# Editing a nanobody against a bacterial lipoprotein

The target is a periplasmic or secreted lipoprotein from bacteria.

Target sequence: MSQLPSVTGRQVIADLGKVGFEVARIRGSHHILIHSDQRRTVVPMHSGETIGRGLLTQILRDCQITRNEFRSLL

Starting nanobody: DVQLVESGGGLVQPGGSLRLSCAASGFTSSDGVMGWFRQAPGKEREFIGAILLSKGTTFYAVSVKGRFTISRDNSKNTLYLQMNSLRPEDTAVYYCAASPTFRMKESYFKYWGQGTLVTVSS

Computed backbone of the complex, before any changes:
């Protein structure tokens, strides 16, 4: 059983920044993150709202980061 | 005073393996990160991978994932990089680096070794 933490978009962006993802472009609430090795993902940033489980799963897939690795970044 | 000293570099054939070591002294951050970077001639320095000192979790650049493994011994004074299935494009000077903060971006790594050369060639 895999468990994802409950995190906001701000928290996701900050944690992905720890492993080298940076915001390259903002389109409305959608923050486009890119890594120097060209991995990319999109994180919606809505004040105070947590990221849905399905979306967080997709973000981690885009980043090639396991759930366990992401939990270590918190 | 923090010192990082790499060793284990050398000449190896394509497909071969090599293990690098990094002896650390004076570095005592429980929330820090130790990692490996490399720089090939004429290229920018590239992140290879890192280990979180508090939790032991490892992270790898996509280019080396599955081929390179980072580990630490129980004394926590020595960092290792096991490199398998080496290719000519892995030829570079390999640097051990340490950050006192929980950040893996190159600019946050405060301490650097002098590097050890790895050459992958027939």
């Amino acid at each position: 059983m895999s468990q994802l933490p409950s995190v906001t978009g701000r928290q996701v962006i900050a944690d992905l920044g720890k492993v080298g993802f940076e915001v390259a472009r903002i389109r409305g609430s959608h923050h486009i993150l890119i890594h120097s090795d060209q991995r990319r993902t999109v994180v919606p940033m809505h004040s105070g709202e947590t990221i849905g489980r399905g979306l967080l799963t997709q973000i981690l897939r885009d980043c090639q980061i396991t759930r366990n690795e992401f939990r270590s970044l918190l | 005073d923090v010192q990082l000293v790499e060793s284990g570099g050398g000449l190896v054939q394509p497909g071969g393996s090599l293990r690098l070591s990094c002896a650390a002294s004076g570095f005592t951050s429980s929330d820090g990160v130790m990692g490996w970077f490399r720089q090939a001639p004429g290229k920018e320095r590239e992140f290879i991978g890192a280990i979180l000192l508090s939790k032991g979790t490892t992270f790898y650049a996509v280019s080396v994932k599955g081929r390179f493994t980072i580990s630490r011994d129980n004394s926590k004074n020595t960092l290792y990089l096991q490199m398998n299935s080496l290719r000519p494009e892995d030829t570079a000077v390999y640097y051990c680096a340490a950050s006192p903060t929980f950040r893996m971006k190159e600019s946050y790594f405060k301490y650097w070794g002098q590097g050890t050369l790895v050459t992958v060639s027939s």

All structures and outcomes here are model predictions, untested in the lab.

## 1. What does Phe102Trp do?

Phe102, in the binder's CDR3 loop, rests against target Lys18 and Leu73. Swapping in tryptophan is predicted to impair binding severely, so the starting design remains the parent for the next step. The variant has no reliable bound position, perhaps because the double ring is too bulky here.

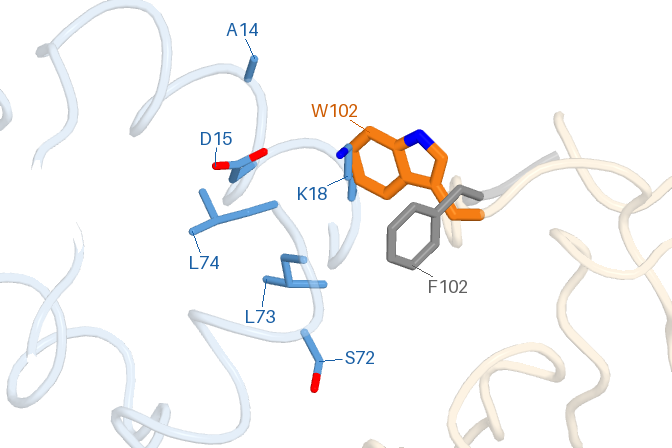
Phe102Trp overlaid on the parent's pose, with the old side chain gray, the new one orange and target residues, including Lys18, Ser72 and Leu73, blue. These views use one predicted model apiece and draw its polar contacts as dashes; some don't hold up in repeat predictions, and the text doesn't count them.

## 2. How does Lys55Leu fare?

In CDR2, Lys55 lies against target Ser72 and hydrogen-bonds to its backbone. The leucine variant ranks far worse and is dropped. It cannot be placed on the target with confidence. Leucine lacks lysine's charged, hydrogen-bonding amine, which may be what this position needs.

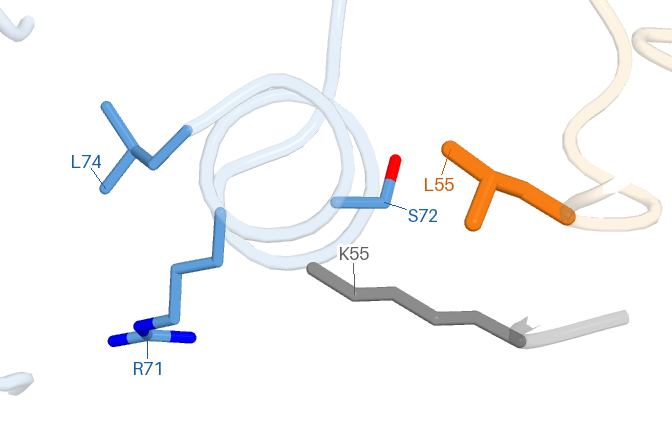
Lys55Leu beside target Arg71, Ser72 and Leu74.

## 3. What happens with Phe102Val?

This step replaces the ring touching target Lys18 and Leu73 with a small, branched side chain. The edit is predicted to improve binding, and the variant becomes the parent.

Val102 keeps only the Lys18 contact, while the binder's Val62 gains a backbone hydrogen bond to target Asp37. A compact nonpolar group may suit the hydrocarbon stretch of the lysine while letting the nanobody settle better elsewhere.

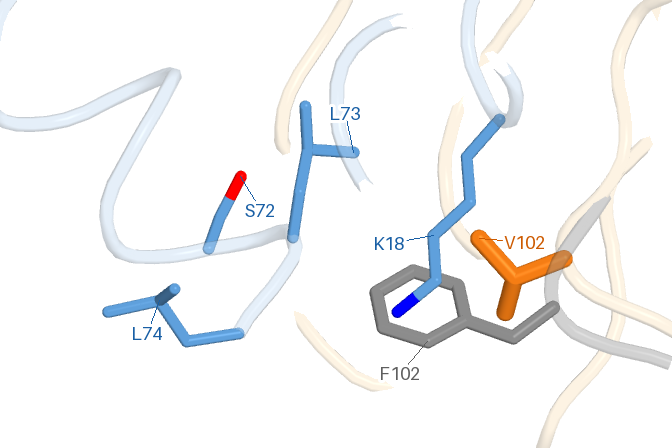
Phe102Val with target Lys18, Ser72, Leu73 and Leu74.

## 4. Does Thr58Ala make a difference?

Thr58, in CDR2, only grazes target Glu69. Trimmed to alanine, the design scores above the parent, and the edit is carried forward alongside Phe102Val.

Ala58 is just as peripheral. Elsewhere, binder Phe47 now meets target His35, and binder Arg103 leaves target Lys18. The benefit is probably indirect, perhaps a small change in how CDR2 and the neighboring framework sit.

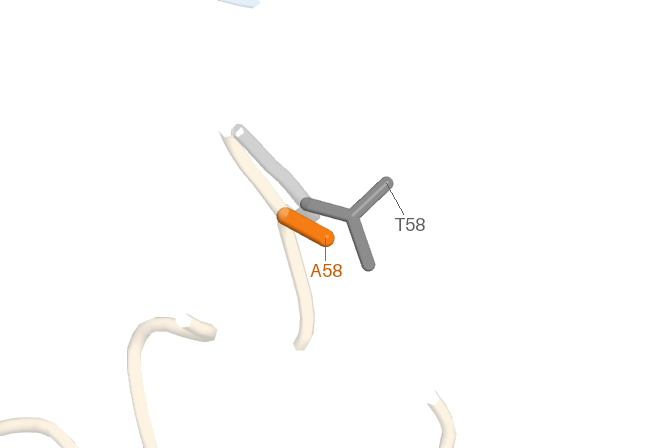
Thr58Ala, with no target residue near enough to draw.

## 5. Where does Phe59Leu rank?

Phe59 in CDR2 spans target Val19, Glu69 and Leu73, all in helices. Leucine here makes a much poorer predicted binder, so phenylalanine stays.

Leu59 reaches only Glu69. The binder also loses its contacts with target His35 and Asp37, although its Val62 picks up target Gln64 and its Lys65 forms a salt bridge with target Glu69. Being hydrophobic seems insufficient: covering Val19 and Leu73 probably takes the breadth of a ring.

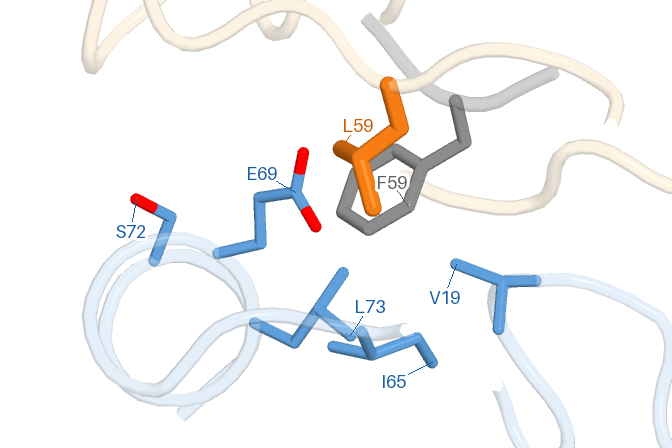
Phe59Leu among target Val19, Ile65, Glu69, Ser72 and Leu73.

## 6. What does Val102Gln change?

The binder's Val102 leans on target Lys18, and this edit makes it longer and polar. The result ranks worse and is set aside. Gln102 hardly reaches the lysine, suggesting that a flexible amide is a poor substitute for valine's compact nonpolar surface.

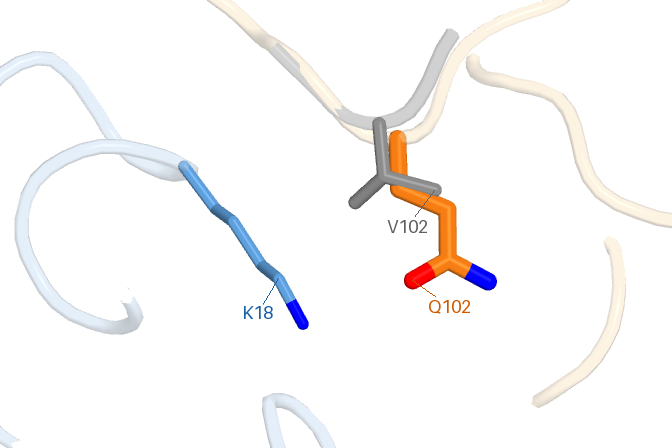
Val102Gln next to target Lys18.

## 7. How does Val102Trp compare?

Tryptophan now replaces the valine touching target Lys18, in a parent that carries Ala58. The edit is predicted to be highly damaging, and the parent stands.

Trp102 still contacts Lys18, and binder Lys65 gains a salt bridge with target Glu69. However, binder Val62 loses both its packing and its hydrogen bond with target Asp37. Making room for the large ring may shift the nanobody at a cost elsewhere.

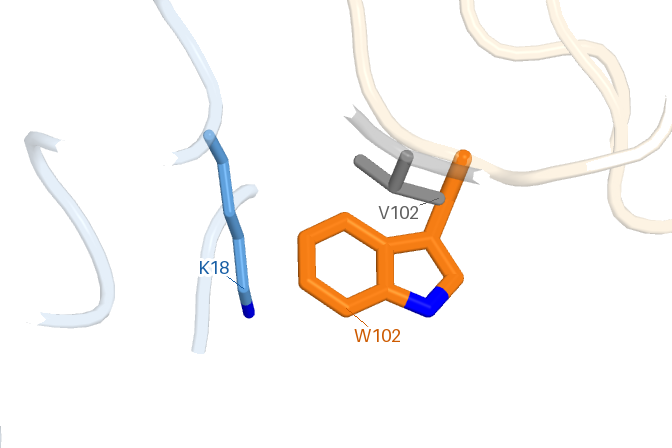
Val102Trp alongside target Lys18.

## 8. What comes of Leu52Trp?

Leu52, in CDR2, sits against target Ser72. With tryptophan there, the design scores far below the parent and is discarded.

Trp52 touches more of the target, reaching Lys18, Ser72 and Leu73, but the hydrogen bond from binder Thr57 to Ser72 disappears. The ring probably crowds a close fit around that serine, and the added contacts do not compensate.

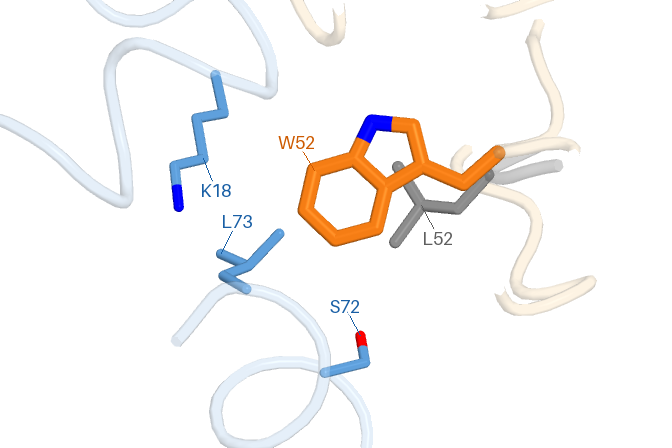
Leu52Trp with target Lys18, Ser72 and Leu73.

## 9. What about Val102Tyr?

This step trades the binder valine resting on target Lys18 for a ring with a hydroxyl. It is predicted to impair binding, so valine remains.

Tyr102 hydrogen-bonds to the backbone of target Ser72, and binder Arg103 regains Lys18. In exchange, binder Thr57 loses its hydrogen bond to Ser72, and binder Phe47 parts from target His35. Again, a larger side chain appears to disturb other parts of the interface.

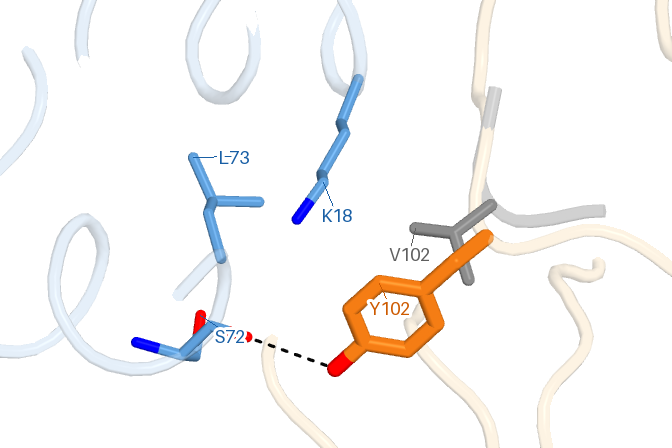
Val102Tyr near target Lys18, Ser72 and Leu73.

## 10. How does Val102Pro perform?

Proline is close in size to the binder valine that contacts target Lys18, but it constrains the backbone. The variant is a poorer predicted binder and is not kept. Pro102 makes only glancing contact with the lysine, so shape or backbone freedom probably matters as well as size.

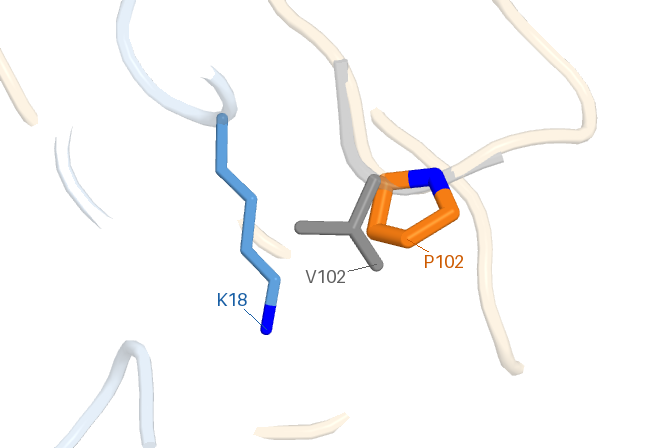
Val102Pro beside target Lys18.

## 11. What is the effect of Phe59Glu?

Here a negative charge replaces the binder ring covering target Val19, Glu69 and Leu73. The design ranks far worse, leaving the parent unchanged. No dependable binding arrangement emerges. Glutamate would put a carboxylate against nonpolar residues and near the like charge of Glu69, both likely penalties.

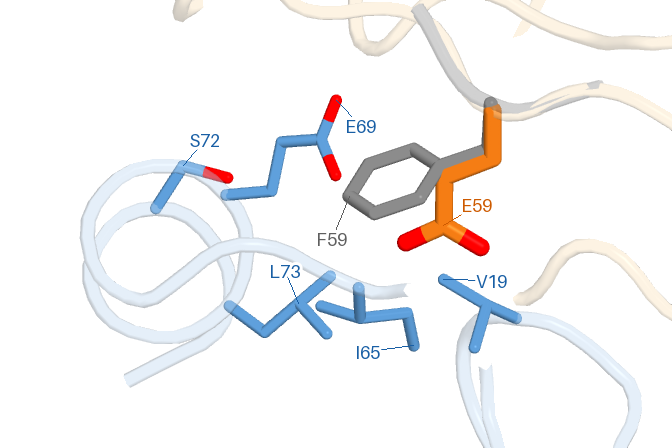
Phe59Glu overlaid on the parent's pose, with target Val19, Ile65, Glu69, Ser72 and Leu73.

## 12. Does Met104Glu change the prediction?

Met104 in CDR3 touches target Val19 and shares a backbone-to-backbone hydrogen bond with target Lys18. Glutamate is predicted to be severely damaging, and methionine is retained.

The variant's position on the target is uncertain. Glutamate could in principle make the same backbone bond, so the likelier problem is a charge where a hydrophobic side chain met Val19.

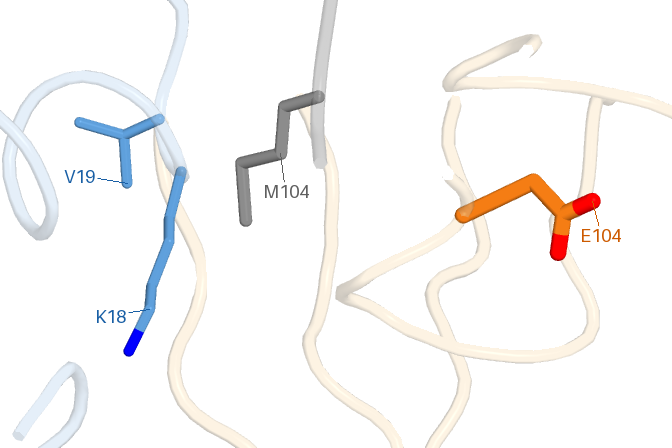
Met104Glu overlaid on the parent's pose, with target Lys18 and Val19.

## 13. Where does Val102Lys land?

The edit puts a long, positively charged side chain where binder Val102 meets target Lys18. It scores far below the parent and goes no further.

Lys102 merely brushes target Lys18 and Leu74, and binder Phe47 loses target His35. Repulsion between the two lysines may add to the cost of losing valine's packing.

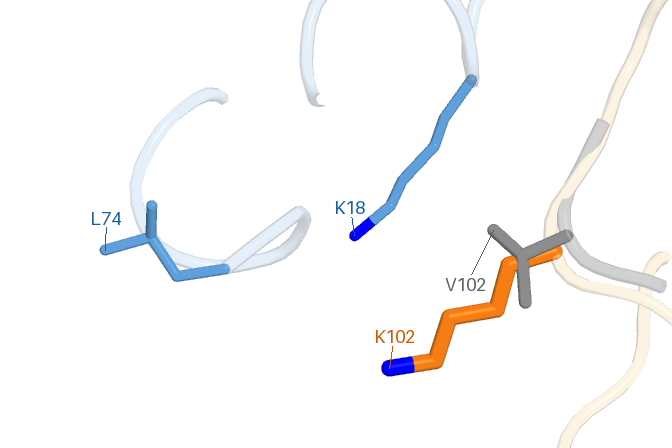
Val102Lys with target Lys18 and Leu74.

## 14. What follows from Lys55Glu?

In the current parent, binder Lys55 only skims target Ser72. Reversing its charge is predicted to impair binding greatly, so lysine stays.

Glu55 has the same faint contact, while binder Phe47 and Val62 lose their packing against target His35 and Asp37, respectively. The local contacts do not explain so large a drop. Since leucine also fares badly here, the positive charge itself may matter.

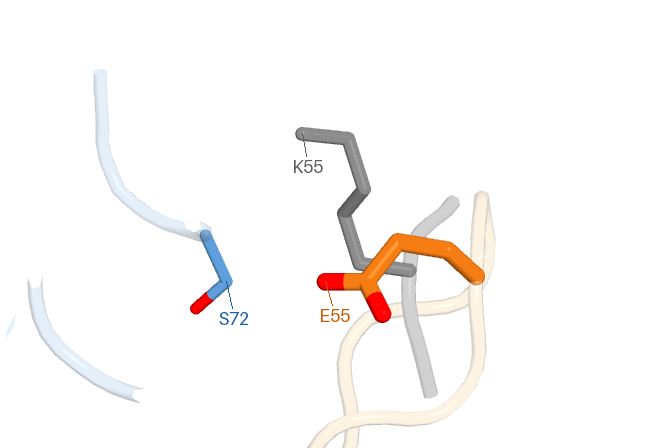
Lys55Glu next to target Ser72.

## 15. How does Leu52Asn turn out?

Asparagine is a polar counterpart to the binder leucine lying against target Ser72. This variant ranks much worse, and leucine is kept.

Asn52 scarcely meets the serine. Binder Val102 also comes away from target Lys18, as does binder Phe47 from target His35. Together with the tryptophan result, this suggests that position 52 needs moderate, nonpolar bulk.

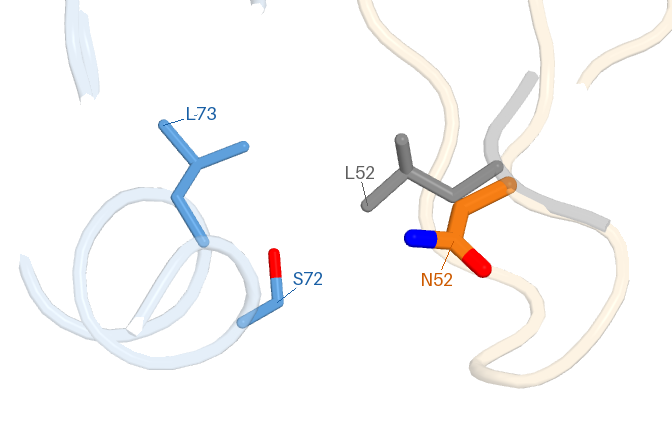
Leu52Asn near target Ser72 and Leu73.

## 16. What does Thr101Val do?

Thr101, in CDR3, has no lasting contact with the target, and valine replaces its hydroxyl with a methyl group. The edit is predicted to be advantageous and is kept.

Val101 makes no steady target contact either, so contacts cannot explain the gain. It may help the loop hold a shape that presents binder Val102 and Met104 well.

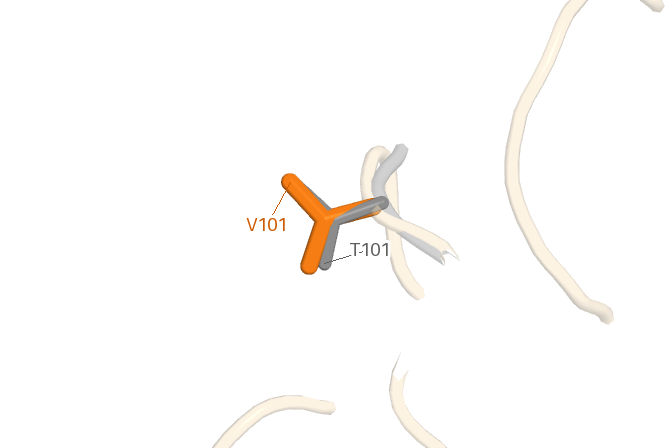
Thr101Val, with no target residue close enough to show.

## What the predictions favor

The best design in the series carries Thr58Ala + Thr101Val + Phe102Val. It ranks far better than the start, and its interface is predicted with confidence.

Final nanobody: DVQLVESGGGLVQPGGSLRLSCAASGFTSSDGVMGWFRQAPGKEREFIGAILLSKGTAFYAVSVKGRFTISRDNSKNTLYLQMNSLRPEDTAVYYCAASPVVRMKESYFKYWGQGTLVTVSS

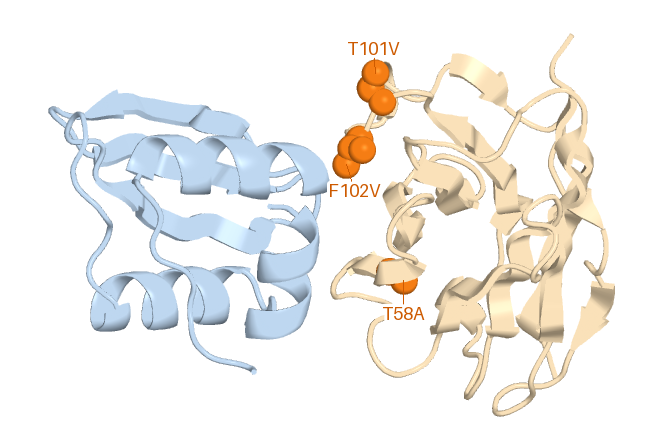
The whole final complex, with the target pale blue, the binder pale orange and side chains that differ from the start as orange spheres.

The predictions favor closely fitted nonpolar side chains against the target's helices. Binder position 59 prefers phenylalanine, whose ring covers target Val19, Ile65, Glu69 and Leu73. Position 104 suits a hydrophobic methionine on target Val19, with its backbone bonded to target Lys18, while position 102 does best with a compact valine against that lysine. Target Ser72 is held by the binder's medium-sized Leu52 and hydrogen-bonding Thr57. With little or no direct contact, the binder's Lys55, Ala58 and Val101 are also preferred.

Other modelled contacts come from positions that are never edited, so their individual worth is unknown. Binder Lys105 forms a salt bridge with target Glu22. In the binder's framework, Phe47 meets target His35, Val62 meets target Asp37 and Arg39, and Lys65 bonds to the backbone of target Gln64.

On the binder, the predictions argue against tryptophan at 52 or 102, a polar side chain at either, proline or lysine at 102, glutamate at 59 or 104, and giving up the ring at 59 or the lysine at 55. They favor side chains that fit without displacing existing contacts, even over ones that touch more of the target.